Reading a nanobody interface on a Brachybacterium nucleotidyltransferase family protein, one variant at a time

The target is a nucleotidyltransferase family protein from Brachybacterium, and the stretch used here may be one domain of it: MDAEVVTHQPTVTLQDVRAAAPRIRSVVKKHRGTGRVLVFGSVARGTTSRASDVDLLVEFESAASYFDLIAAQLELSDELGVPVDVMSLGARGRAADHARAQAVALT
The binder is a nanobody, a single-domain antibody of 116 residues, and it starts from this sequence: EVQLVESGGGLVQAGGSLRLFCAASGFTISDAAIAWLRQAPGKRREWVALIESDGTTQYADSVKDRFTISRDNAKNTVSLQMNSLKPEDTAIYFCARLEDWYISLWGQGTQVTVSS

Predicted starting complex, target first:
């Protein structure tokens, strides 16, 4: 085997995330999500210049708490093998407005 | 600049106690919810405790009755009192800020090592 070049971790694409959609929805529903998920951030834009987190907007049920958000984020990171950031689809503020404006449907 | 800085980690014998601190800079800590999470080598990160802006607390089952999260508004810190420590509590402990249904800030982490 030739000298192994230190490779970048595989870049996660929008297609990869969409292929995982049934698993993503299953985890989200386990943690009081409705199943509605959008993708935003560098994955949604198709940016591949560096290893990127997967950024998801998740719609949560009204009974959900911050515990559900944390649990979903941690389990999704484990499922996808990459860092996942979760934001509620109903979140308020500039960051949430920006995320929704660039978001694309999971499927 | 907005940041969280953890401190108070170290080496402690099983059965012992340790107190961790999460210091906020650039924002008022009582305006946000603060969580403690931990990650042992080779394991996934897990949540430990949460204190909401209104003072409501929650704990993971594995630490309930042994750990206490509290907030000191005057010092702009959240702390985690850890009693009856076990080797499985060995991990890097992180604090994180939640606001508006989003984890908006992470600390760097502090190492806790519990020897048997």

Both chains are numbered sequentially from the first residue shown, so the nanobody numbers do not follow an antibody scheme. The structures and effects described here all come from computation, not from measurement, and real binding may turn out differently.

The site on the target is largely greasy. Its helices supply Tyr66, Phe67, Leu69, Ile70, Gln73, Leu74, Asp78 and Ala95. A strand region adds Val86, Met87 and Ser88, and loops bring Phe60, Ala64, Ser65, Ala91 and Arg92. Charge is sparse, with the acid Asp78 and the base Arg92 as the notable exceptions.

In the starting model, the binder's third loop (CDR3) does most of the work. Its Trp101 lies against Phe60, Ala64, Ser65, Tyr66, Leu69 and Ser88, and its backbone hydrogen-bonds to Tyr66 and Ser88. Around it, binder Leu98 meets Tyr66 and Ile70, and Tyr102 covers Met87. From the first two loops, Ala33 and Leu50 both contact Tyr66. The framework contributes Leu37 against Leu74, Trp47 against Phe67 and Ile70, and Arg44 in a salt bridge with Asp78. This design is the first reference. Each variant is compared with the reference of the moment, and a variant that improves on it becomes the next one.

1. The first variant is Leu50His/Leu98His/Asp100Pro. In the reference, Leu50 sits in CDR2 against target Tyr66, Leu98 in CDR3 covers Tyr66 and Ile70, and the backbone of Asp100 hydrogen-bonds to Tyr66. The combination is computed to be strongly unfavorable, and the reference stays. The model no longer places the binder reliably, so there are no new contacts to read. A polar histidine at 98 probably suits oily Ile70 less well than leucine does, but with three replacements made together the blame cannot be assigned.

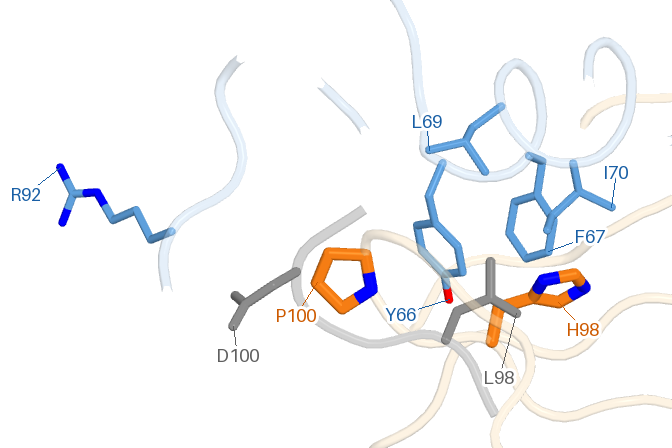
Leu98His and Asp100Pro, with the old side chains in gray, the new ones in orange and target residues Tyr66, Phe67, Leu69, Ile70 and Arg92 in blue. Dashes in these pictures mark polar contacts in a single prediction; the text goes by what most predictions agree on, which may be fewer bonds.

2. Next comes Ile103His, a single replacement near the end of CDR3. Ile103 makes only light contact with target Leu69, Ile70 and Gln73. Predicted binding is greatly reduced, and the reference is kept. Again the model offers no dependable placement. The likely reason is polarity: histidine is less at home than isoleucine beside Leu69 and Ile70, even where the contact is slight.

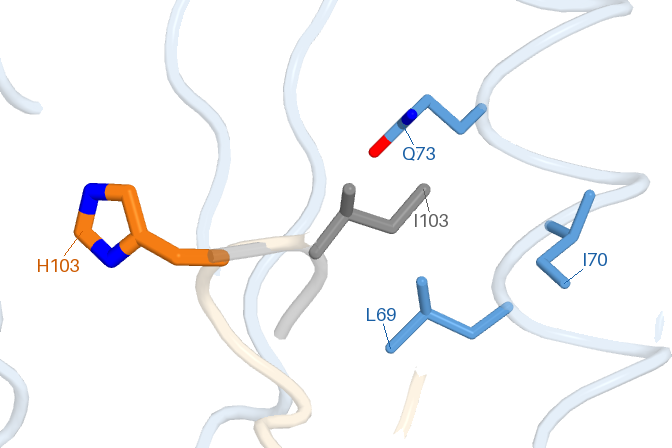
Ile103His beside target residues Leu69, Ile70 and Gln73.

3. The third variant, Leu50Asp, returns to CDR2, where Leu50 rests on the ring of target Tyr66. The replacement is predicted to weaken binding, so the reference does not change. The interface cannot be read with confidence once aspartate is in place. A plausible explanation is that a negative charge is a poor exchange for an oily side chain next to Tyr66 and Phe67.

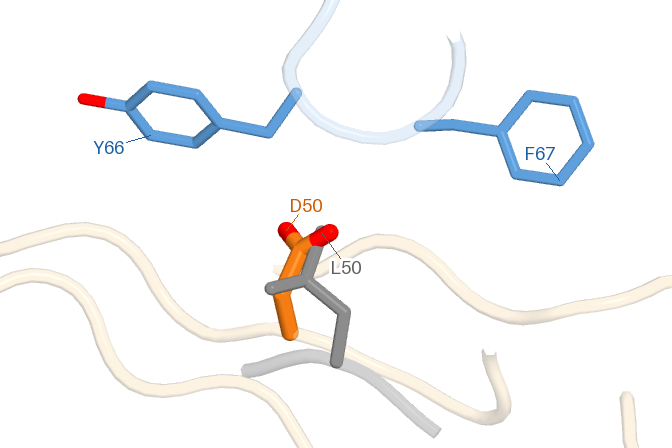
Leu50Asp in CDR2, facing target residues Tyr66 and Phe67.

4. Now three replacements together: Ala35Gly/Asp100Glu/Tyr102Ile. Ala35, in CDR1, just grazes target Ile70. Asp100 gives its backbone hydrogen bond to Tyr66, and Tyr102 lies over Met87. This variant is computed to be unfavorable, and the reference stands. Gly35 has no lasting contact with the target, and Glu100 only brushes Tyr66, Ala91 and Arg92. Ile102 still covers Met87, while Trp101 loses its backbone hydrogen bond with Ser88. The missing hydrogen bonds may account for the drop, but the variant does not show which replacement causes it.

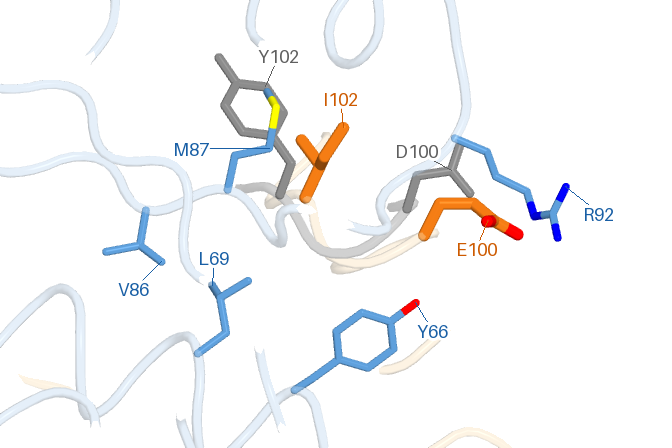
Tyr102Ile and Asp100Glu in CDR3, with target residues Tyr66, Leu69, Val86, Met87 and Arg92.

5. Trp101Gln changes the residue with the widest reach. In the reference its side chain spans Phe60, Ala64, Ser65, Tyr66, Leu69 and Ser88 on the target, and its backbone bonds to Tyr66 and Ser88. With glutamine there, predicted binding falls steeply, and the reference remains. The model finds no trustworthy arrangement of the two proteins. Glutamine is smaller, polar and not aromatic, so it probably cannot replace the broad greasy surface of tryptophan.

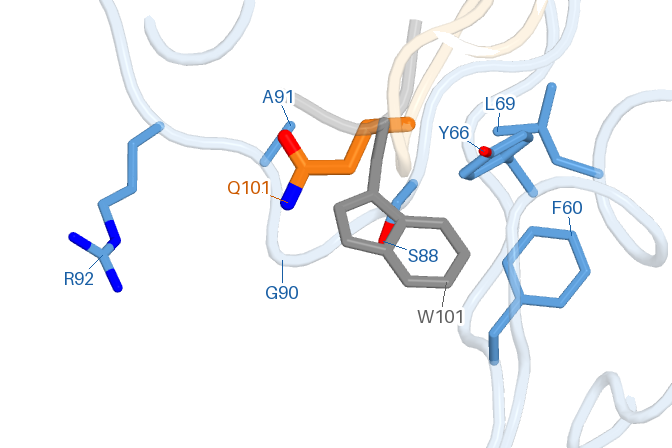
Trp101Gln, with target residues Phe60, Tyr66, Leu69, Ser88, Gly90, Ala91 and Arg92.

6. Asp100Glu now appears on its own. Asp100 contacts the target through a backbone hydrogen bond to Tyr66. Predicted binding is unchanged, and the reference is retained. Glu100 makes the same backbone hydrogen bond. The two side chains carry the same negative charge and differ only modestly in size, which may be why the exchange is tolerated here.

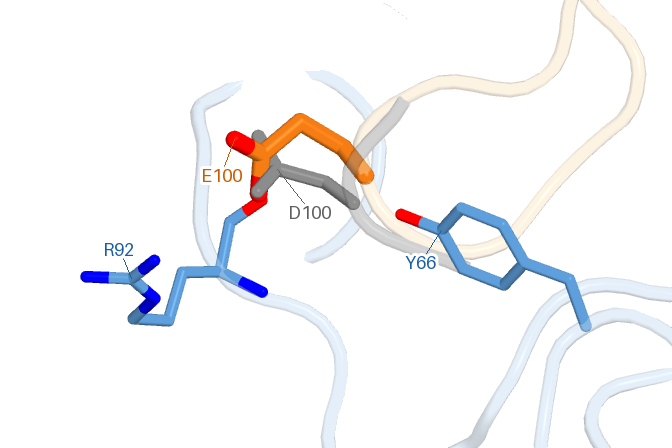
Asp100Glu, with target residues Tyr66 and Arg92.

7. At position 103 the replacement is Ile103Gln. The old isoleucine, as before, lightly touches target Leu69, Ile70 and Gln73. Binding is predicted to weaken, though not as severely as with histidine, and the reference holds. No confident set of contacts emerges. As with histidine, a polar side chain seems a poor match for the oily pair Leu69 and Ile70.

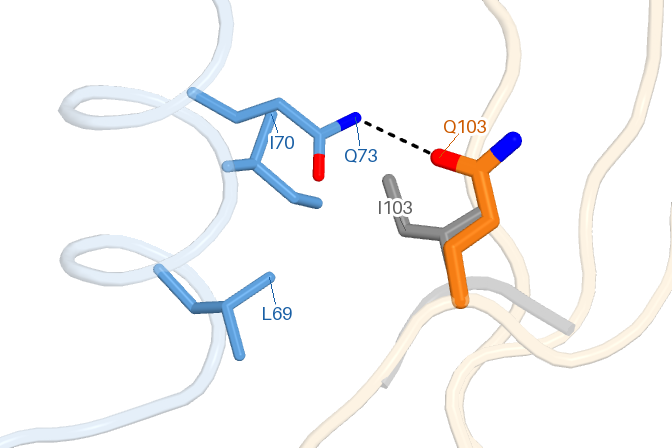
Ile103Gln beside target residues Leu69, Ile70 and Gln73.

8. This variant is Leu98Phe/Asp100Pro/Tyr102Arg, all within CDR3. Leu98 covers target Tyr66 and Ile70, the backbone of Asp100 bonds to Tyr66, and Tyr102 sits on Met87. Predicted binding is reduced, and the reference stays in place. Phe98 keeps both of leucine's contacts, and Arg102 still lies along Met87. Pro100, however, only skims Ala91 and Arg92, and Trp101 loses its own backbone hydrogen bond to Tyr66. Those lost bonds are a likely part of the cost, though the three replacements cannot be separated.

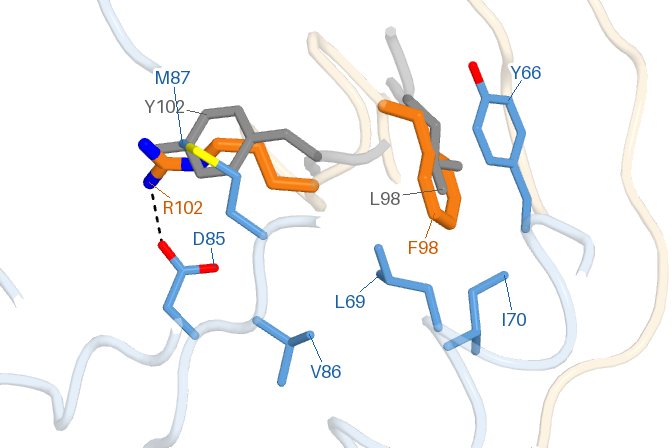
Leu98Phe and Tyr102Arg, with target residues Tyr66, Leu69, Ile70, Asp85, Val86 and Met87.

9. Leu98Ile is a small change of shape at the same spot, where leucine packs against target Tyr66 and Ile70. It is computed to be favorable, so this variant becomes the new reference. Ile98 makes the same two contacts, and elsewhere the framework residue Arg45 now lies against target Leu74. Isoleucine keeps the greasy character the spot seems to need, but the contacts alone do not fully explain the gain.

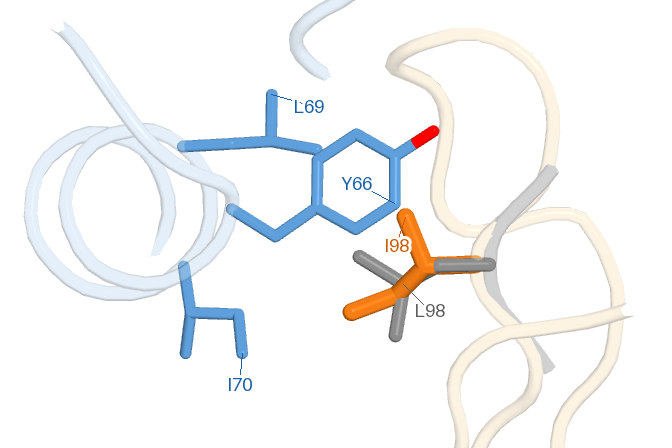
Leu98Ile, with target residues Tyr66, Leu69 and Ile70.

10. Built on that reference, the next variant is Ile98Met/Asp100Gln/Trp101Phe. Ile98 covers target Tyr66 and Ile70, Asp100 bonds to Tyr66 through its backbone, and Trp101 makes its broad set of contacts from Phe60 to Ser88. The combination is predicted to weaken binding severely, and the Ile98 design remains the reference. No reliable placement survives. Phenylalanine is aromatic but smaller than tryptophan, which may matter, yet methionine and glutamine arrive at the same time and could share the blame.

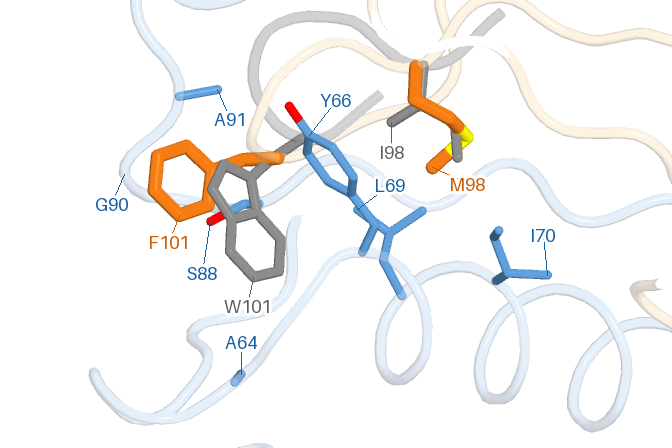
Trp101Phe and Ile98Met, with target residues Ala64, Tyr66, Leu69, Ile70, Ser88, Gly90 and Ala91.

11. Glu52Tyr turns to CDR2, at a residue that has no steady contact with the target. With this replacement predicted binding is improved, and the variant becomes the reference. The Tyr52 side chain hydrogen-bonds to the backbone of target Tyr66 and also packs against that residue, while binder Ile103 settles more firmly on Ile70. Tyrosine probably helps because it offers both an aromatic face and a polar hydroxyl, where glutamate was making no use of the surface.

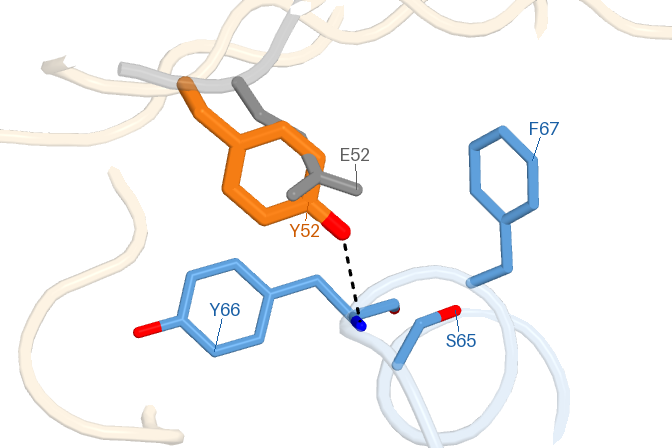
Glu52Tyr in CDR2, with target residues Ser65, Tyr66 and Phe67.

12. Tyr102Ile is tested alone this time. Tyr102 lies against target Met87. The computed effect is neutral, with no meaningful shift in either direction, and the reference carries on as it was. Ile102 still covers Met87 and reaches Ala91 as well. Both side chains are largely nonpolar, which may be enough for this patch.

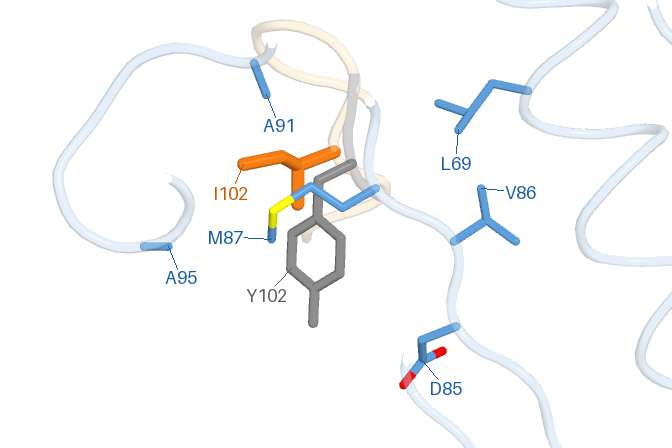
Tyr102Ile, with target residues Leu69, Asp85, Val86, Met87, Ala91 and Ala95.

13. At position 100 the replacement is Asp100Trp. In the current reference, Asp100 makes only light contact with target Tyr66, Ala91 and Arg92. The variant is computed to be unfavorable, and the reference is unchanged. On paper Trp100 gains contacts, since its backbone bonds to Tyr66 and its side chain lies on Arg92. More contact does not mean better predicted binding here, and one possible reason is the loss of a negative charge near the positive Arg92.

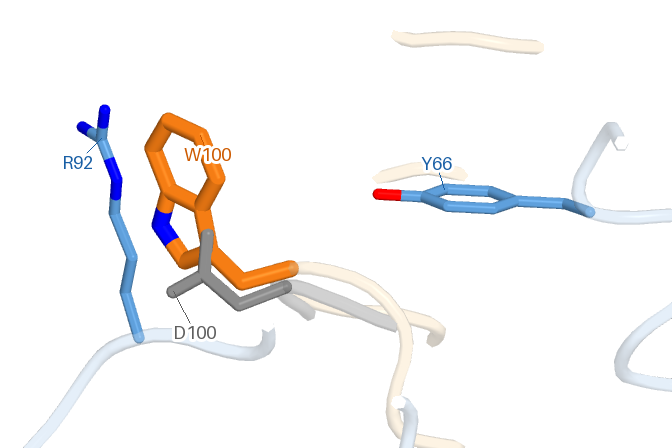
Asp100Trp, with target residues Tyr66 and Arg92.

14. Three replacements come together in Ala32Phe/Leu50Asn/Gln58Glu. Ala32, in CDR1, has no steady contact with the target, while Leu50 and Gln58, both in CDR2, pack against Phe67. The set is predicted to strengthen binding, and it becomes the reference. Phe32 still makes no lasting contact, and Asn50 only lightly touches Tyr66, Phe67 and Ile70. The Glu58 side chain hydrogen-bonds to Ser65, while Arg45 leaves Leu74 and Ile103 loosens from Ile70. The new bond to Ser65 is a reasonable candidate for the gain, but nothing here isolates it.

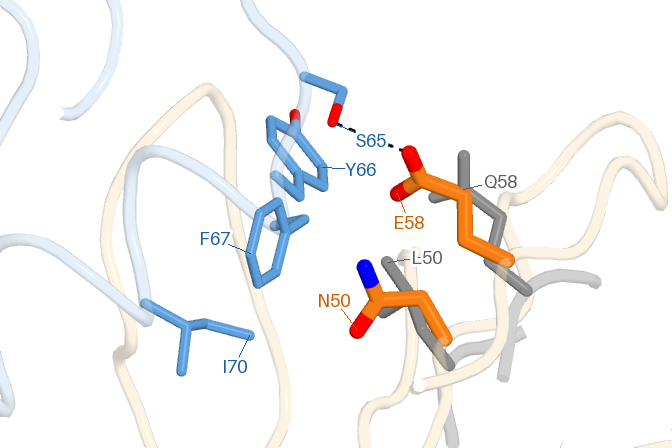
Gln58Glu and Leu50Asn, with target residues Ser65, Tyr66, Phe67 and Ile70.

15. Ser30Arg/Asn50Leu/Tyr102Ser follows. Ser30 has no steady contact, Asn50 makes the light contacts just described, and Tyr102 covers target Met87. Predicted binding is reduced, and the reference stays. Arg30 finds no lasting partner, Leu50 packs on Tyr66 again, and Ser102 still rests on Met87. Arg45 returns to Leu74, but the Asp100 side chain loses a hydrogen bond that it makes to the backbone of Arg92 in the reference. That loss may contribute, although the three replacements cannot be told apart.

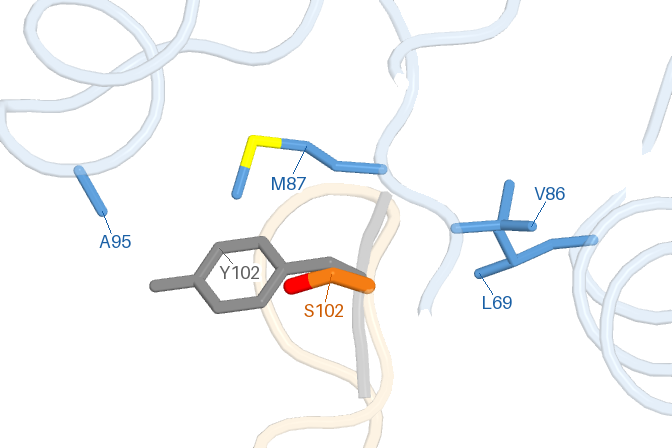
Tyr102Ser, with target residues Leu69, Val86, Met87 and Ala95.

16. Asp100Phe removes the acid once more. In this reference the Asp100 side chain is well engaged, with a hydrogen bond to the backbone of target Arg92 and a salt bridge to its side chain. The replacement is computed to be highly unfavorable, and the reference is retained. Phe100 lies on Arg92, and Arg45 picks up Leu74, yet neither makes up the difference. The simplest reading is that an uncharged ring cannot replace the salt bridge.

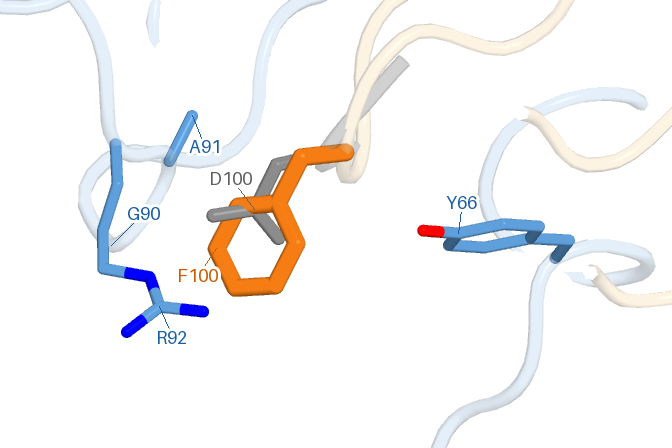
Asp100Phe, with target residues Tyr66, Gly90, Ala91 and Arg92.

17. Trp101Tyr keeps an aromatic ring at the center of CDR3. Trp101 still has its full set of contacts: Phe60, Ala64, Ser65, Tyr66, Leu69 and Ser88, with backbone bonds to Tyr66 and Ser88. Predicted binding drops sharply, and the reference does not move. The Tyr101 side chain hydrogen-bonds to the backbone of Ala64 and packs on Ala64, Ser65, Tyr66 and Ser88, and the backbone bond with Ser88 survives. Gone are the contacts with Phe60 and Leu69, the backbone bond to Tyr66, and the Glu58 bond to Ser65. Tyrosine is smaller than tryptophan, and that probably leaves part of the greasy surface uncovered.

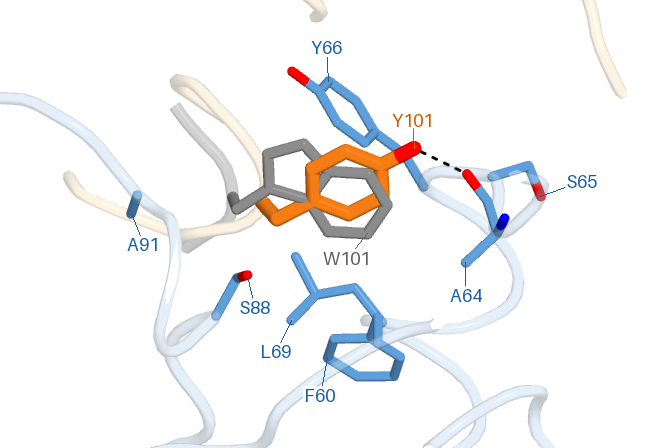
Trp101Tyr, with target residues Phe60, Ala64, Ser65, Tyr66, Leu69, Ser88 and Ala91.

The best design overall is therefore the one from variant 14, which carries Ala32Phe, Leu50Asn, Glu52Tyr, Gln58Glu and Leu98Ile relative to the start: EVQLVESGGGLVQAGGSLRLFCAASGFTISDFAIAWLRQAPGKRREWVANIYSDGTTEYADSVKDRFTISRDNAKNTVSLQMNSLKPEDTAIYFCARIEDWYISLWGQGTQVTVSS

Its predicted binding is far better than that of the starting design, and the model is confident in the interface.

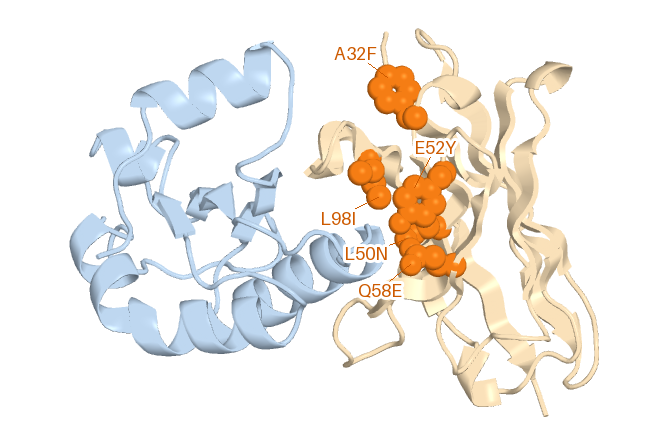
The whole final complex, with the target in pale blue, the binder in pale orange and the side chains that differ from the start as orange spheres.

So what does this target want from a binder? Above all, the predictions favor a large, greasy, aromatic side chain at position 101. Tryptophan reaches from Phe60 to Ser88, and both glutamine and tyrosine cost a great deal when tried alone. Phenylalanine also appears in a failing variant, but with other changes beside it.

Next to it, position 98 favors a compact oily residue against Tyr66 and Ile70, with isoleucine ahead of leucine. Histidine, methionine and phenylalanine there all come with losses, though never alone. Position 103 also favors staying oily, since histidine and glutamine are each unfavorable as single replacements.

Position 100 favors an acid facing Arg92. Glutamate matches aspartate in the one early comparison that isolates it, whereas tryptophan and phenylalanine both do worse despite packing on Arg92. Position 52 favors tyrosine, which both packs on Tyr66 and bonds to its backbone.

Other positions call for more caution. At 102, tyrosine and isoleucine are equivalent over Met87, while serine and arginine are seen only in mixed variants. At 50, aspartate is best avoided. Asparagine belongs to the best design, but its own share is unknown, as is that of Glu58 with its bond to Ser65. Phe32 touches nothing steadily, so the contacts give no reason for its presence.

The framework contacts, Leu37 on Leu74, Trp47 on Phe67 and Ile70, and Arg44 with Asp78, run through the final model untested, as does Ala33 on Tyr66. Keeping them is the cautious choice. In general, the predictions favor oily and aromatic side chains over the central patch, an acid kept for Arg92, and no polar or charged residue placed against the greasy surface without a partner.